# Shaping a nanobody against an EF-Tu/EF1A C-terminal domain

A single tryptophan sits in a loop of this binding site, beside strands that mix hydrophobic and charged side chains. The target is a bacterial translation elongation factor EFTu/EF1A C-terminal domain-containing protein, and the binder is a 124-residue nanobody. Every structure and every effect on binding described here is computed, not measured.

Target sequence: MSHFHRPPDVEALVEFLPTSEGGKERSVRSGYRPNHLVAQNLLTSGHHEYLDKESVAPGESAKAQIWFLSPEQYPGCMWEGRVVRVQEGSRLVGHATITKVLNALLEKI

Starting nanobody: EVQLVESGGGLVQPGGSLRLSCAASGRISRVLFMGWYRQAPGKGRELVAGIGGLRGLTGYADSVKGRFTISRDNAKNTLYLQMNSLRPEDTAVYYCAFTGESPDPSSVEYDTYWGQGTLVTVSS

A model of the two together, with the target as the first chain:
């Protein structure tokens, strides 16, 4: 499945925890595909494309477009200003704050 | 316990400027996001500008980009919105909101605290 055959699901401000606070130890680039806690006990992967940086270090932030794996499985879960946990497995590595909901299926009414 | 108090709204002519302030009192654990929202008559509430709690990265709605500037003063726990080149379509009730980390680690919705709103009217 290619994420580039469709528009992104959301735009977000992504903030990564510093390594000293339990965040990642290495920087990430566009193509990073962490998990997002989108609903109770529902982690889903999402592909990040960073709009304002080539590389995002622990403790840094970037603007991102995100394509979720199976948005039809969790409709109506996104709204402007929602803070979503960004995880690797059960490990919190950052937060994505939704600034635009581009896939209408995800928009909370 | 947490209270947000907006100020700075009013009546202004097109092309004018206003500066909104949002003073926070009380304790919020970790502030993850701060935003200004607006609700025009007959429309839903929309995010106008936001600033991230960790590094202060800002984001703006396309309709206000280049005209509005969000900022914060950490020493005063105050969020600002500088609004320049105001247009009649900017007329709305403006709300500030802070989102803090939930004390419940299983929560998927963090607590958001809202102000009562301040009216901005842009009219000749």

Numbering runs sequentially along each chain, without an antibody scheme. The nanobody begins with CDR1 against target Glu21, Val83 and Thr97, CDR2 along target Leu13, Glu15 and Ser61, and CDR3 reaching target Trp79, Arg85 and His95. Each step mutates the running best. Mutations come in pairs, so their individual effects can only be inferred.

## Gly52Arg and Val108Leu

Gly52Arg in CDR2 and Val108Leu in CDR3 are predicted to be harmful. Arg52 lies against target Leu13, Glu15 and Thr97, while Leu108 trades valine's contacts with target Leu37, Ala39 and Arg82 for Arg85. The nanobody shifts, and its Arg30 loses a salt bridge to target Glu21. The added bulk may not fit the original pose.

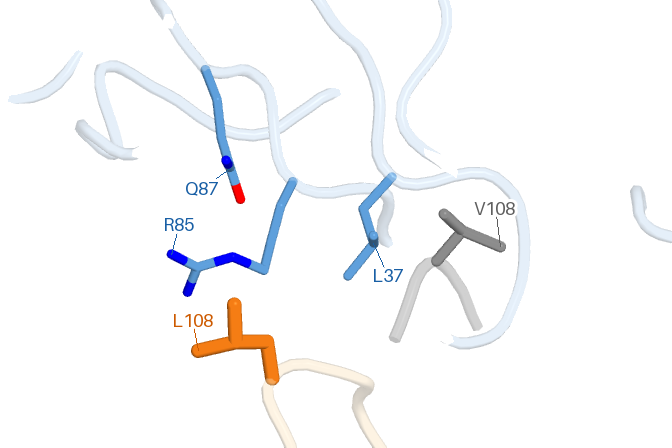
Val108Leu near target Leu37, Arg85 and Gln87, with the old binder overlaid on the new pose (old side chain gray, new orange, target blue). These views use one predicted model apiece and draw its polar contacts as dashes; a bond that most other predictions lack is treated as absent in the text.

## Phe33Asn and Leu54Asn

With Phe33Asn in CDR1 and Leu54Asn in CDR2, predicted affinity falls sharply. Phe33 normally covers target Gly81 and Thr97, and Leu54 rests on target Glu15. No reliable complex emerges, perhaps because two small polar amides cannot replace that hydrophobic surface.

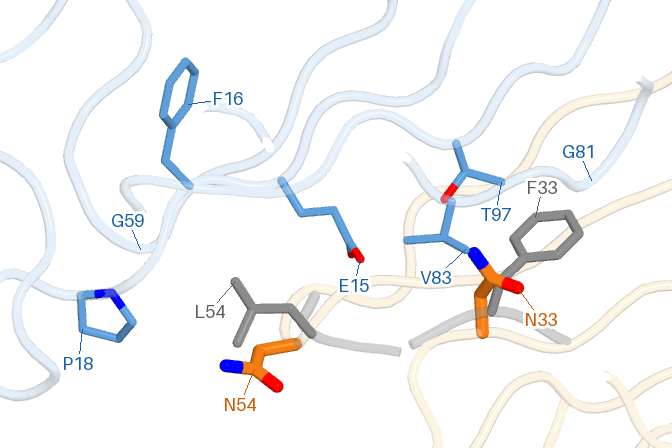
Phe33Asn and Leu54Asn overlaid on the earlier pose, near target Glu15, Gly81 and Thr97.

## Arg55His and Ser107Ala

Arg55His in CDR2 and Ser107Ala in CDR3 are predicted to be helpful. His55 keeps arginine's hydrogen bonds to target Glu15 and Gly59, adds one to Ser61, and packs against Glu15 and Glu60. A compact polar ring seems to suit this spot. Ala107 only grazes target Leu37 and Arg85, while binder Tyr110 gains a hydrogen bond to that arginine. Both mutations enter the running best.

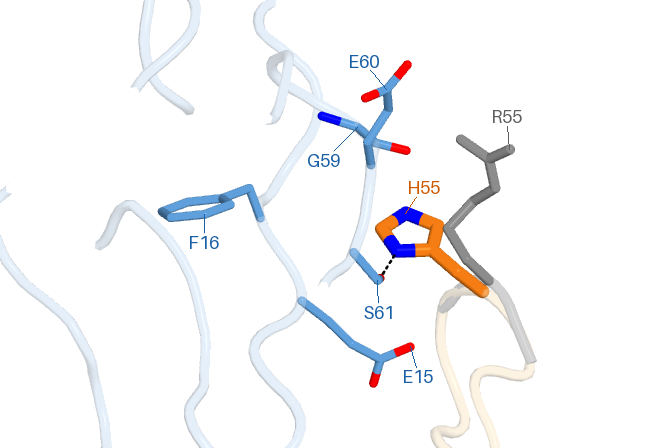
Arg55His beside target Glu15, Gly59, Glu60 and Ser61.

## Leu32Pro and His55Arg

Predicted affinity falls steeply when Leu32Pro in CDR1 accompanies His55Arg in CDR2, and the complex cannot be modelled with confidence. Leu32 had rested on target Val83 and His95. Since the starting design accommodates Arg55, suspicion falls on the proline, which restricts the backbone and may distort CDR1.

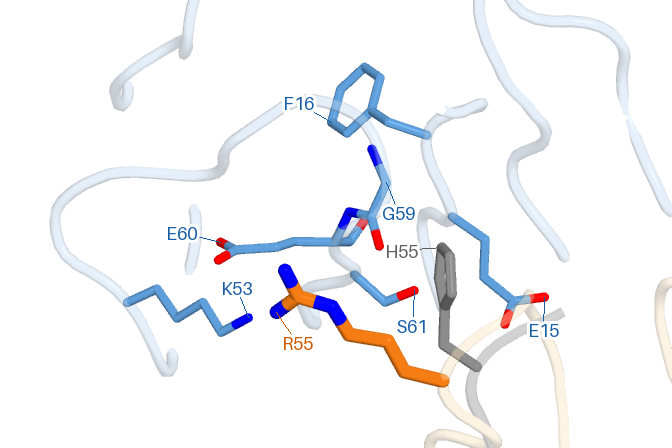
His55Arg overlaid on the earlier pose, near target Glu15, Gly59 and Ser61.

## Thr58Trp and Glu101Met

Thr58Trp in CDR2 with Glu101Met in CDR3 is predicted to be very harmful. Thr58 had made a backbone hydrogen bond to target Lys63, whereas Glu101 only brushed target Leu92 and His95. Crowding by tryptophan is plausible, but there is no dependable pose to check.

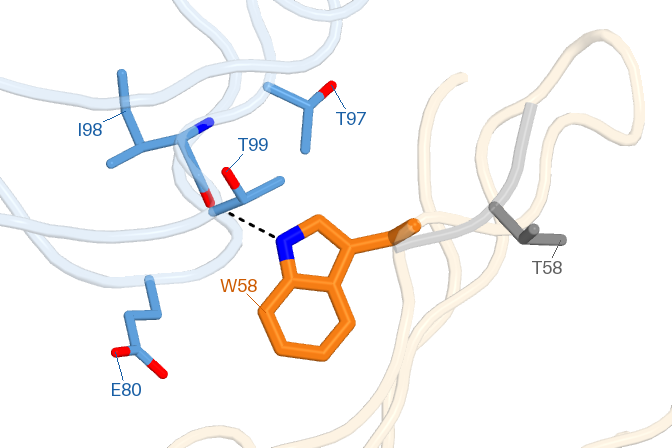
Thr58Trp with target Glu80, Thr97, Ile98 and Thr99.

## Gly52Gln and Tyr110Phe

Gly52Gln in CDR2 and Tyr110Phe in CDR3 make predicted affinity fall. Phe110 still lies on target Val83, Arg85 and His95, but without a hydroxyl it loses the hydrogen bonds to the last two. Gln52 forms hydrogen bonds to target Leu13 and Ser61, while binder residues 54 and 55 lose theirs to target Glu15. Either set of losses could be responsible.

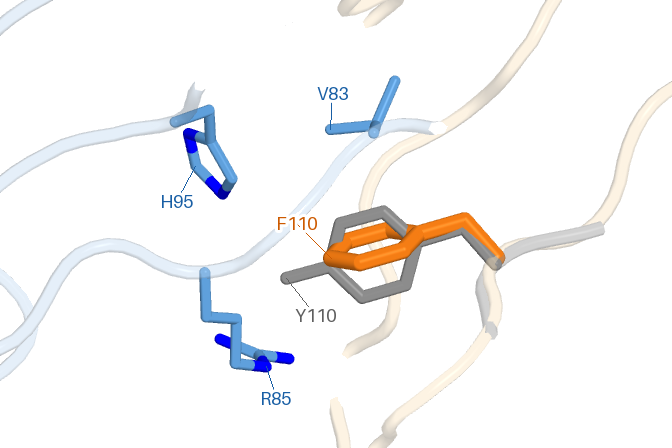
Tyr110Phe against target Val83, Arg85 and His95.

## Gly52Ile and Leu57Phe

Two CDR2 mutations, Gly52Ile and Leu57Phe, are predicted to do considerable harm. Ile52 reaches target Leu13 and Thr97, but Phe57 keeps only Leu13 and Ser61, giving up leucine's contacts with Ala62 and Lys63. Binder Leu47, in the framework, also loses its hydrogen bond to target Glu80. The flat ring may fit these strands less well than leucine.

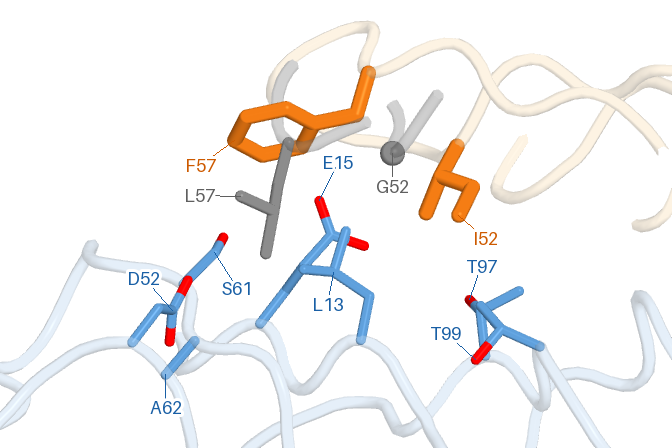
Gly52Ile and Leu57Phe near target Leu13, Ser61, Ala62 and Thr97.

## Phe33Trp and Gly52His

A large fall in predicted affinity follows Phe33Trp in CDR1 and Gly52His in CDR2. Trp33 adds target Val83 to its contacts, and His52 meets target Leu13 and Thr97. However, binder Leu47 loses its bond to target Glu80 and its packing on Thr99. Two enlarged side chains around target Thr97 may prop the framework away.

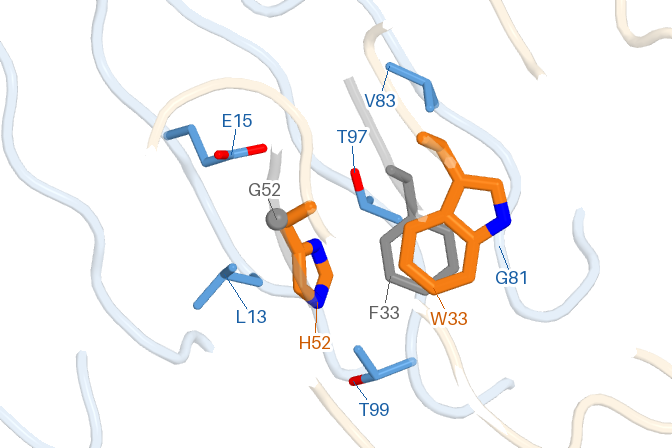
Phe33Trp and Gly52His around target Leu13, Val83 and Thr97.

## Gly50Met and Leu54Phe

Gly50Met and Leu54Phe, both in CDR2, are predicted to be strongly harmful. Met50 now touches target Thr97, and Phe54 extends from target Glu15 to Leu17. Meanwhile, binder Leu47, His55 and Leu57 lose packing on target Thr99, Glu15 and Ala62, respectively. The new bulk appears to unseat existing contacts.

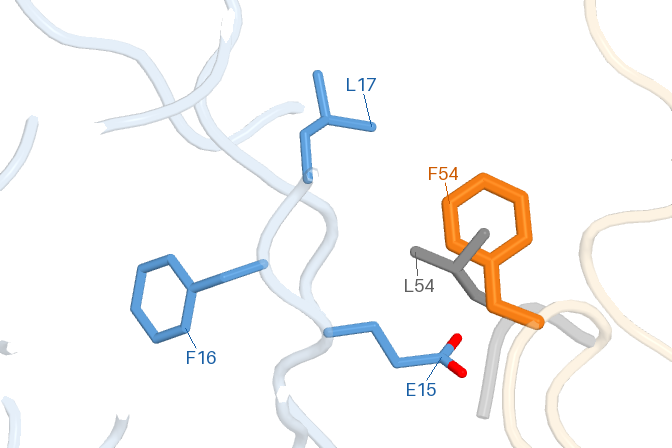
Leu54Phe beside target Glu15, Phe16 and Leu17.

## Leu57His and Glu109Ala

After Leu57His in CDR2 and Glu109Ala in CDR3, predicted affinity falls a long way. Like phenylalanine, His57 misses target Ala62 and Lys63, again suggesting that a ring fits poorly. Ala109 loses glutamate's contact with target Trp79, probably because it is too short.

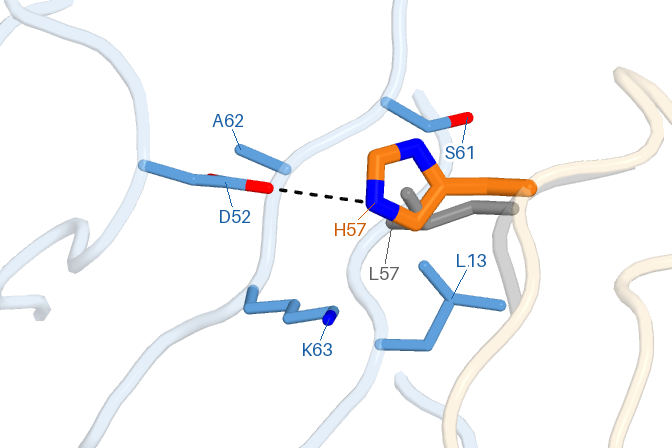
Leu57His near target Leu13, Ser61, Ala62 and Lys63.

## Leu32Trp and Gly53Tyr

The pairing of Leu32Trp in CDR1 with Gly53Tyr in CDR2 is predicted to be harmful. Trp32 keeps target Val83 and His95 and adds Leu17, while Tyr53, like glycine, scarcely meets target Glu15. Farther away, binder Val108 loses target Ala39 and Arg82, and binder Tyr37 loses a hydrogen bond to target Glu80. The local contacts do not explain these distant losses.

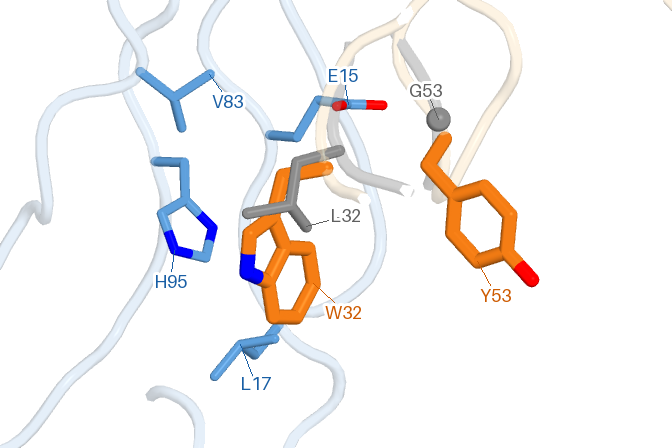
Leu32Trp and Gly53Tyr near target Glu15, Leu17, Val83 and His95.

## Leu32Tyr and Thr99His

Leu32Tyr in CDR1 and Thr99His in CDR3 bring a steep fall in predicted affinity, leaving no trustworthy pose. Both original side chains pack against target Val83, so two larger rings may be competing for limited room.

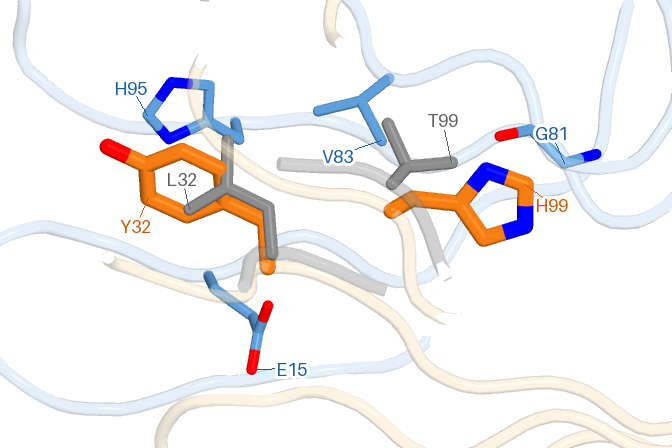
Leu32Tyr and Thr99His with target Gly81, Val83 and His95.

## Gly50Ser and His55Phe

In CDR2, Gly50Ser and His55Phe together are predicted to be very harmful. Ser50 makes only glancing contact with target Thr99. Phe55 retains the backbone bond to target Glu15, but loses histidine's hydrogen bonds to Gly59 and Ser61. This suggests that position 55 benefits from a polar side chain, although losing Gly50 could also matter.

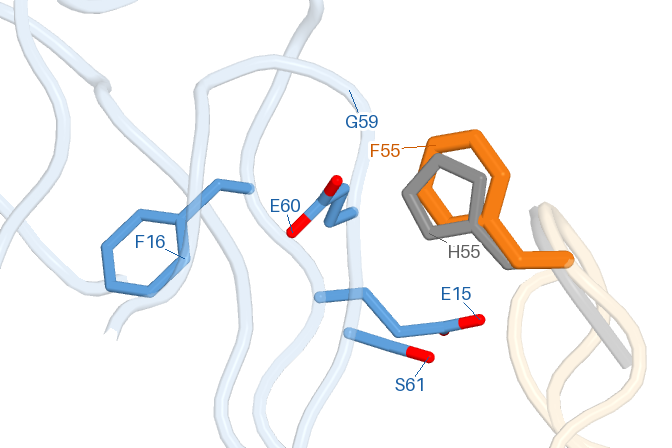
His55Phe beside target Glu15, Gly59, Glu60 and Ser61.

## Gly52Leu and Glu109Asp

Predicted affinity rises with Gly52Leu in CDR2 and Glu109Asp in CDR3. Leu52 packs against target Leu13 and Glu15, which glycine hardly reached. The shorter Asp109 keeps target Trp79 and forms a salt bridge with Arg82. These gains seem to outweigh the loss of backbone bonds from binder residues 54 and 55 to target Glu15, and of binder Leu32's contact with target Val83. Both mutations carry forward.

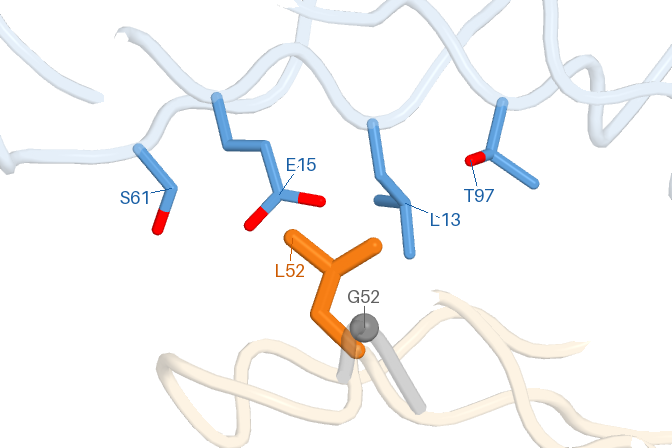
Gly52Leu among target Leu13, Glu15, Ser61 and Thr97.

## Arg30Val and Val108Phe

Arg30Val in CDR1 plus Val108Phe in CDR3 is predicted to be highly harmful. Valine cannot replace Arg30's salt bridge to target Glu21. Phe108 merely skims the surface around target Leu37 and Gln40, where Val108 had packed. The pose shifts, as it did with Leu108, hinting that this position has little spare room.

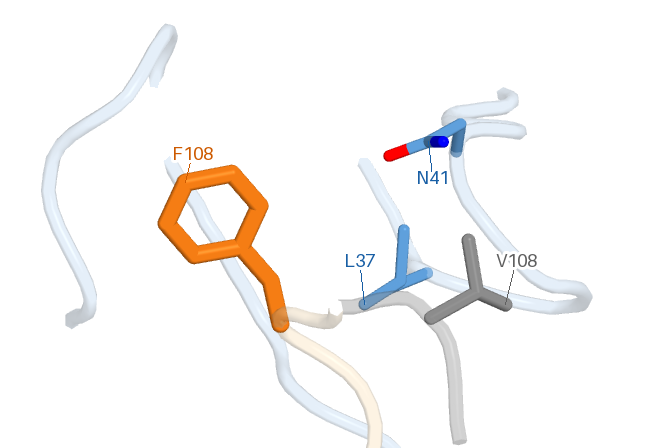
Val108Phe near target Leu37 and Asn41, with the old binder overlaid on the new pose.

## Thr99Phe and Val108Asn

Two CDR3 mutations, Thr99Phe and Val108Asn, make predicted affinity fall drastically. With no credible pose, the cause is uncertain. Phenylalanine may crowd target Val83, where threonine fitted, and polar asparagine may suit target Leu37 and Ala39 less well than valine.

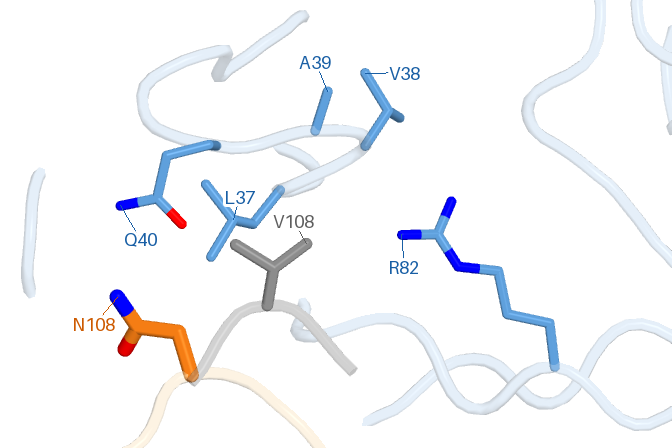
Val108Asn overlaid on the earlier pose, near target Leu37, Ala39, Gln40 and Arg82.

## Leu54Arg and His55Ser

The CDR2 neighbors Leu54Arg and His55Ser are predicted to be helpful. Leu54 had come to make little contact, whereas Arg54 stretches across target Glu15 and Pro18 to form a salt bridge with Glu21. Ser55 gives up histidine's packing and its bond to target Gly59, but restores hydrogen bonds to Glu15 and Ser61. Complementary charge and a small hydroxyl plausibly explain the gain, and both mutations join the running best.

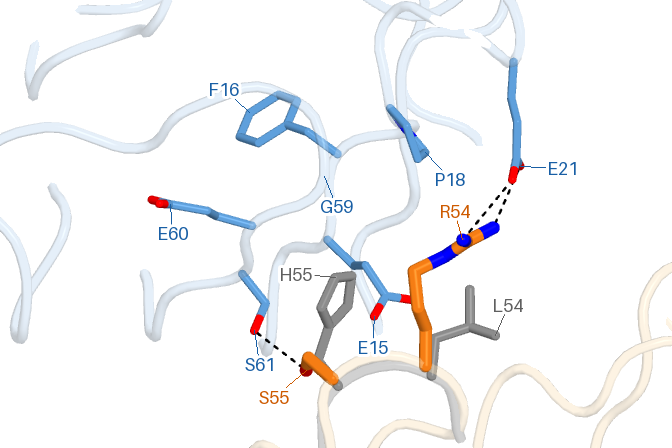
Leu54Arg and His55Ser near target Glu15, Pro18, Glu21 and Ser61.

## Phe33Leu and Tyr110Ile

With Phe33Leu in CDR1 and Tyr110Ile in CDR3, predicted affinity falls heavily. Leu33 keeps target Gly81 and Thr97 and adds Val83. Ile110 retains only target Val83, losing both packing and hydrogen bonds at Arg85 and His95, and binder Asp109 lets go of target Trp79 and Arg82. The missing tyrosine looks like the greater cost.

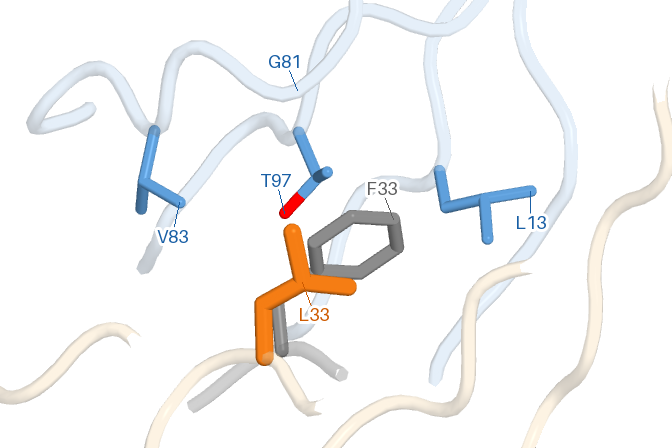
Phe33Leu with target Leu13, Gly81, Val83 and Thr97.

## What this target wants from a binder

The best design overall carries Gly52Leu, Leu54Arg, Arg55Ser, Ser107Ala and Glu109Asp. Its interface is modelled with confidence, and its predicted affinity is far higher than at the start.

Final nanobody: EVQLVESGGGLVQPGGSLRLSCAASGRISRVLFMGWYRQAPGKGRELVAGILGRSGLTGYADSVKGRFTISRDNAKNTLYLQMNSLRPEDTAVYYCAFTGESPDPSAVDYDTYWGQGTLVTVSS

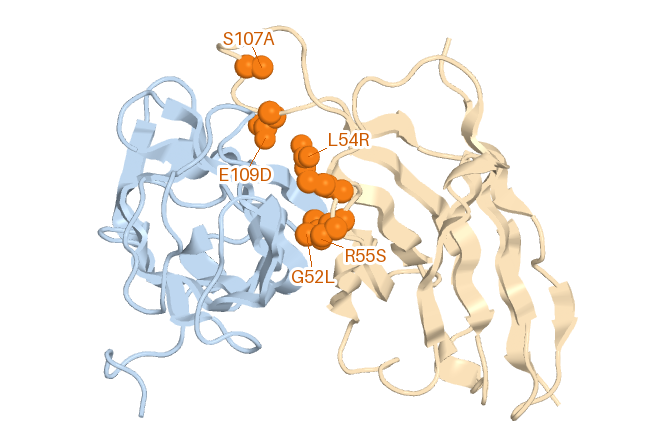
The final complex, with the target pale blue, the binder pale orange and the mutated side chains as orange spheres.

The predictions favor moderately sized hydrophobic contacts supported by matched charges. Binder Leu52 and Leu57 cover target Leu13, Leu32 meets target His95, and Phe33 covers target Gly81 and Thr97. Compact binder residues Thr99 and Val108 suit target Val83 and Ala39, respectively. In the framework, Leu47 holds target Glu80 and Thr99.

Among the polar contacts, the predictions favor arginines at binder positions 30 and 54 for target Glu21, and aspartates at 62 and 109 for target Lys100 and Arg82. Position 55 does well with serine or histidine beside target Ser61. Tyrosine at 110 supplies both a ring and a hydroxyl for target Arg85 and His95.

The predictions disfavor rings at binder positions 57 and 99, extra bulk at 50, 58 and 108, proline or large aromatics at 32, and loss of the Tyr110 hydroxyl, though each was tried only alongside another mutation. Above all, they favor new contacts that leave the rest of the interface seated.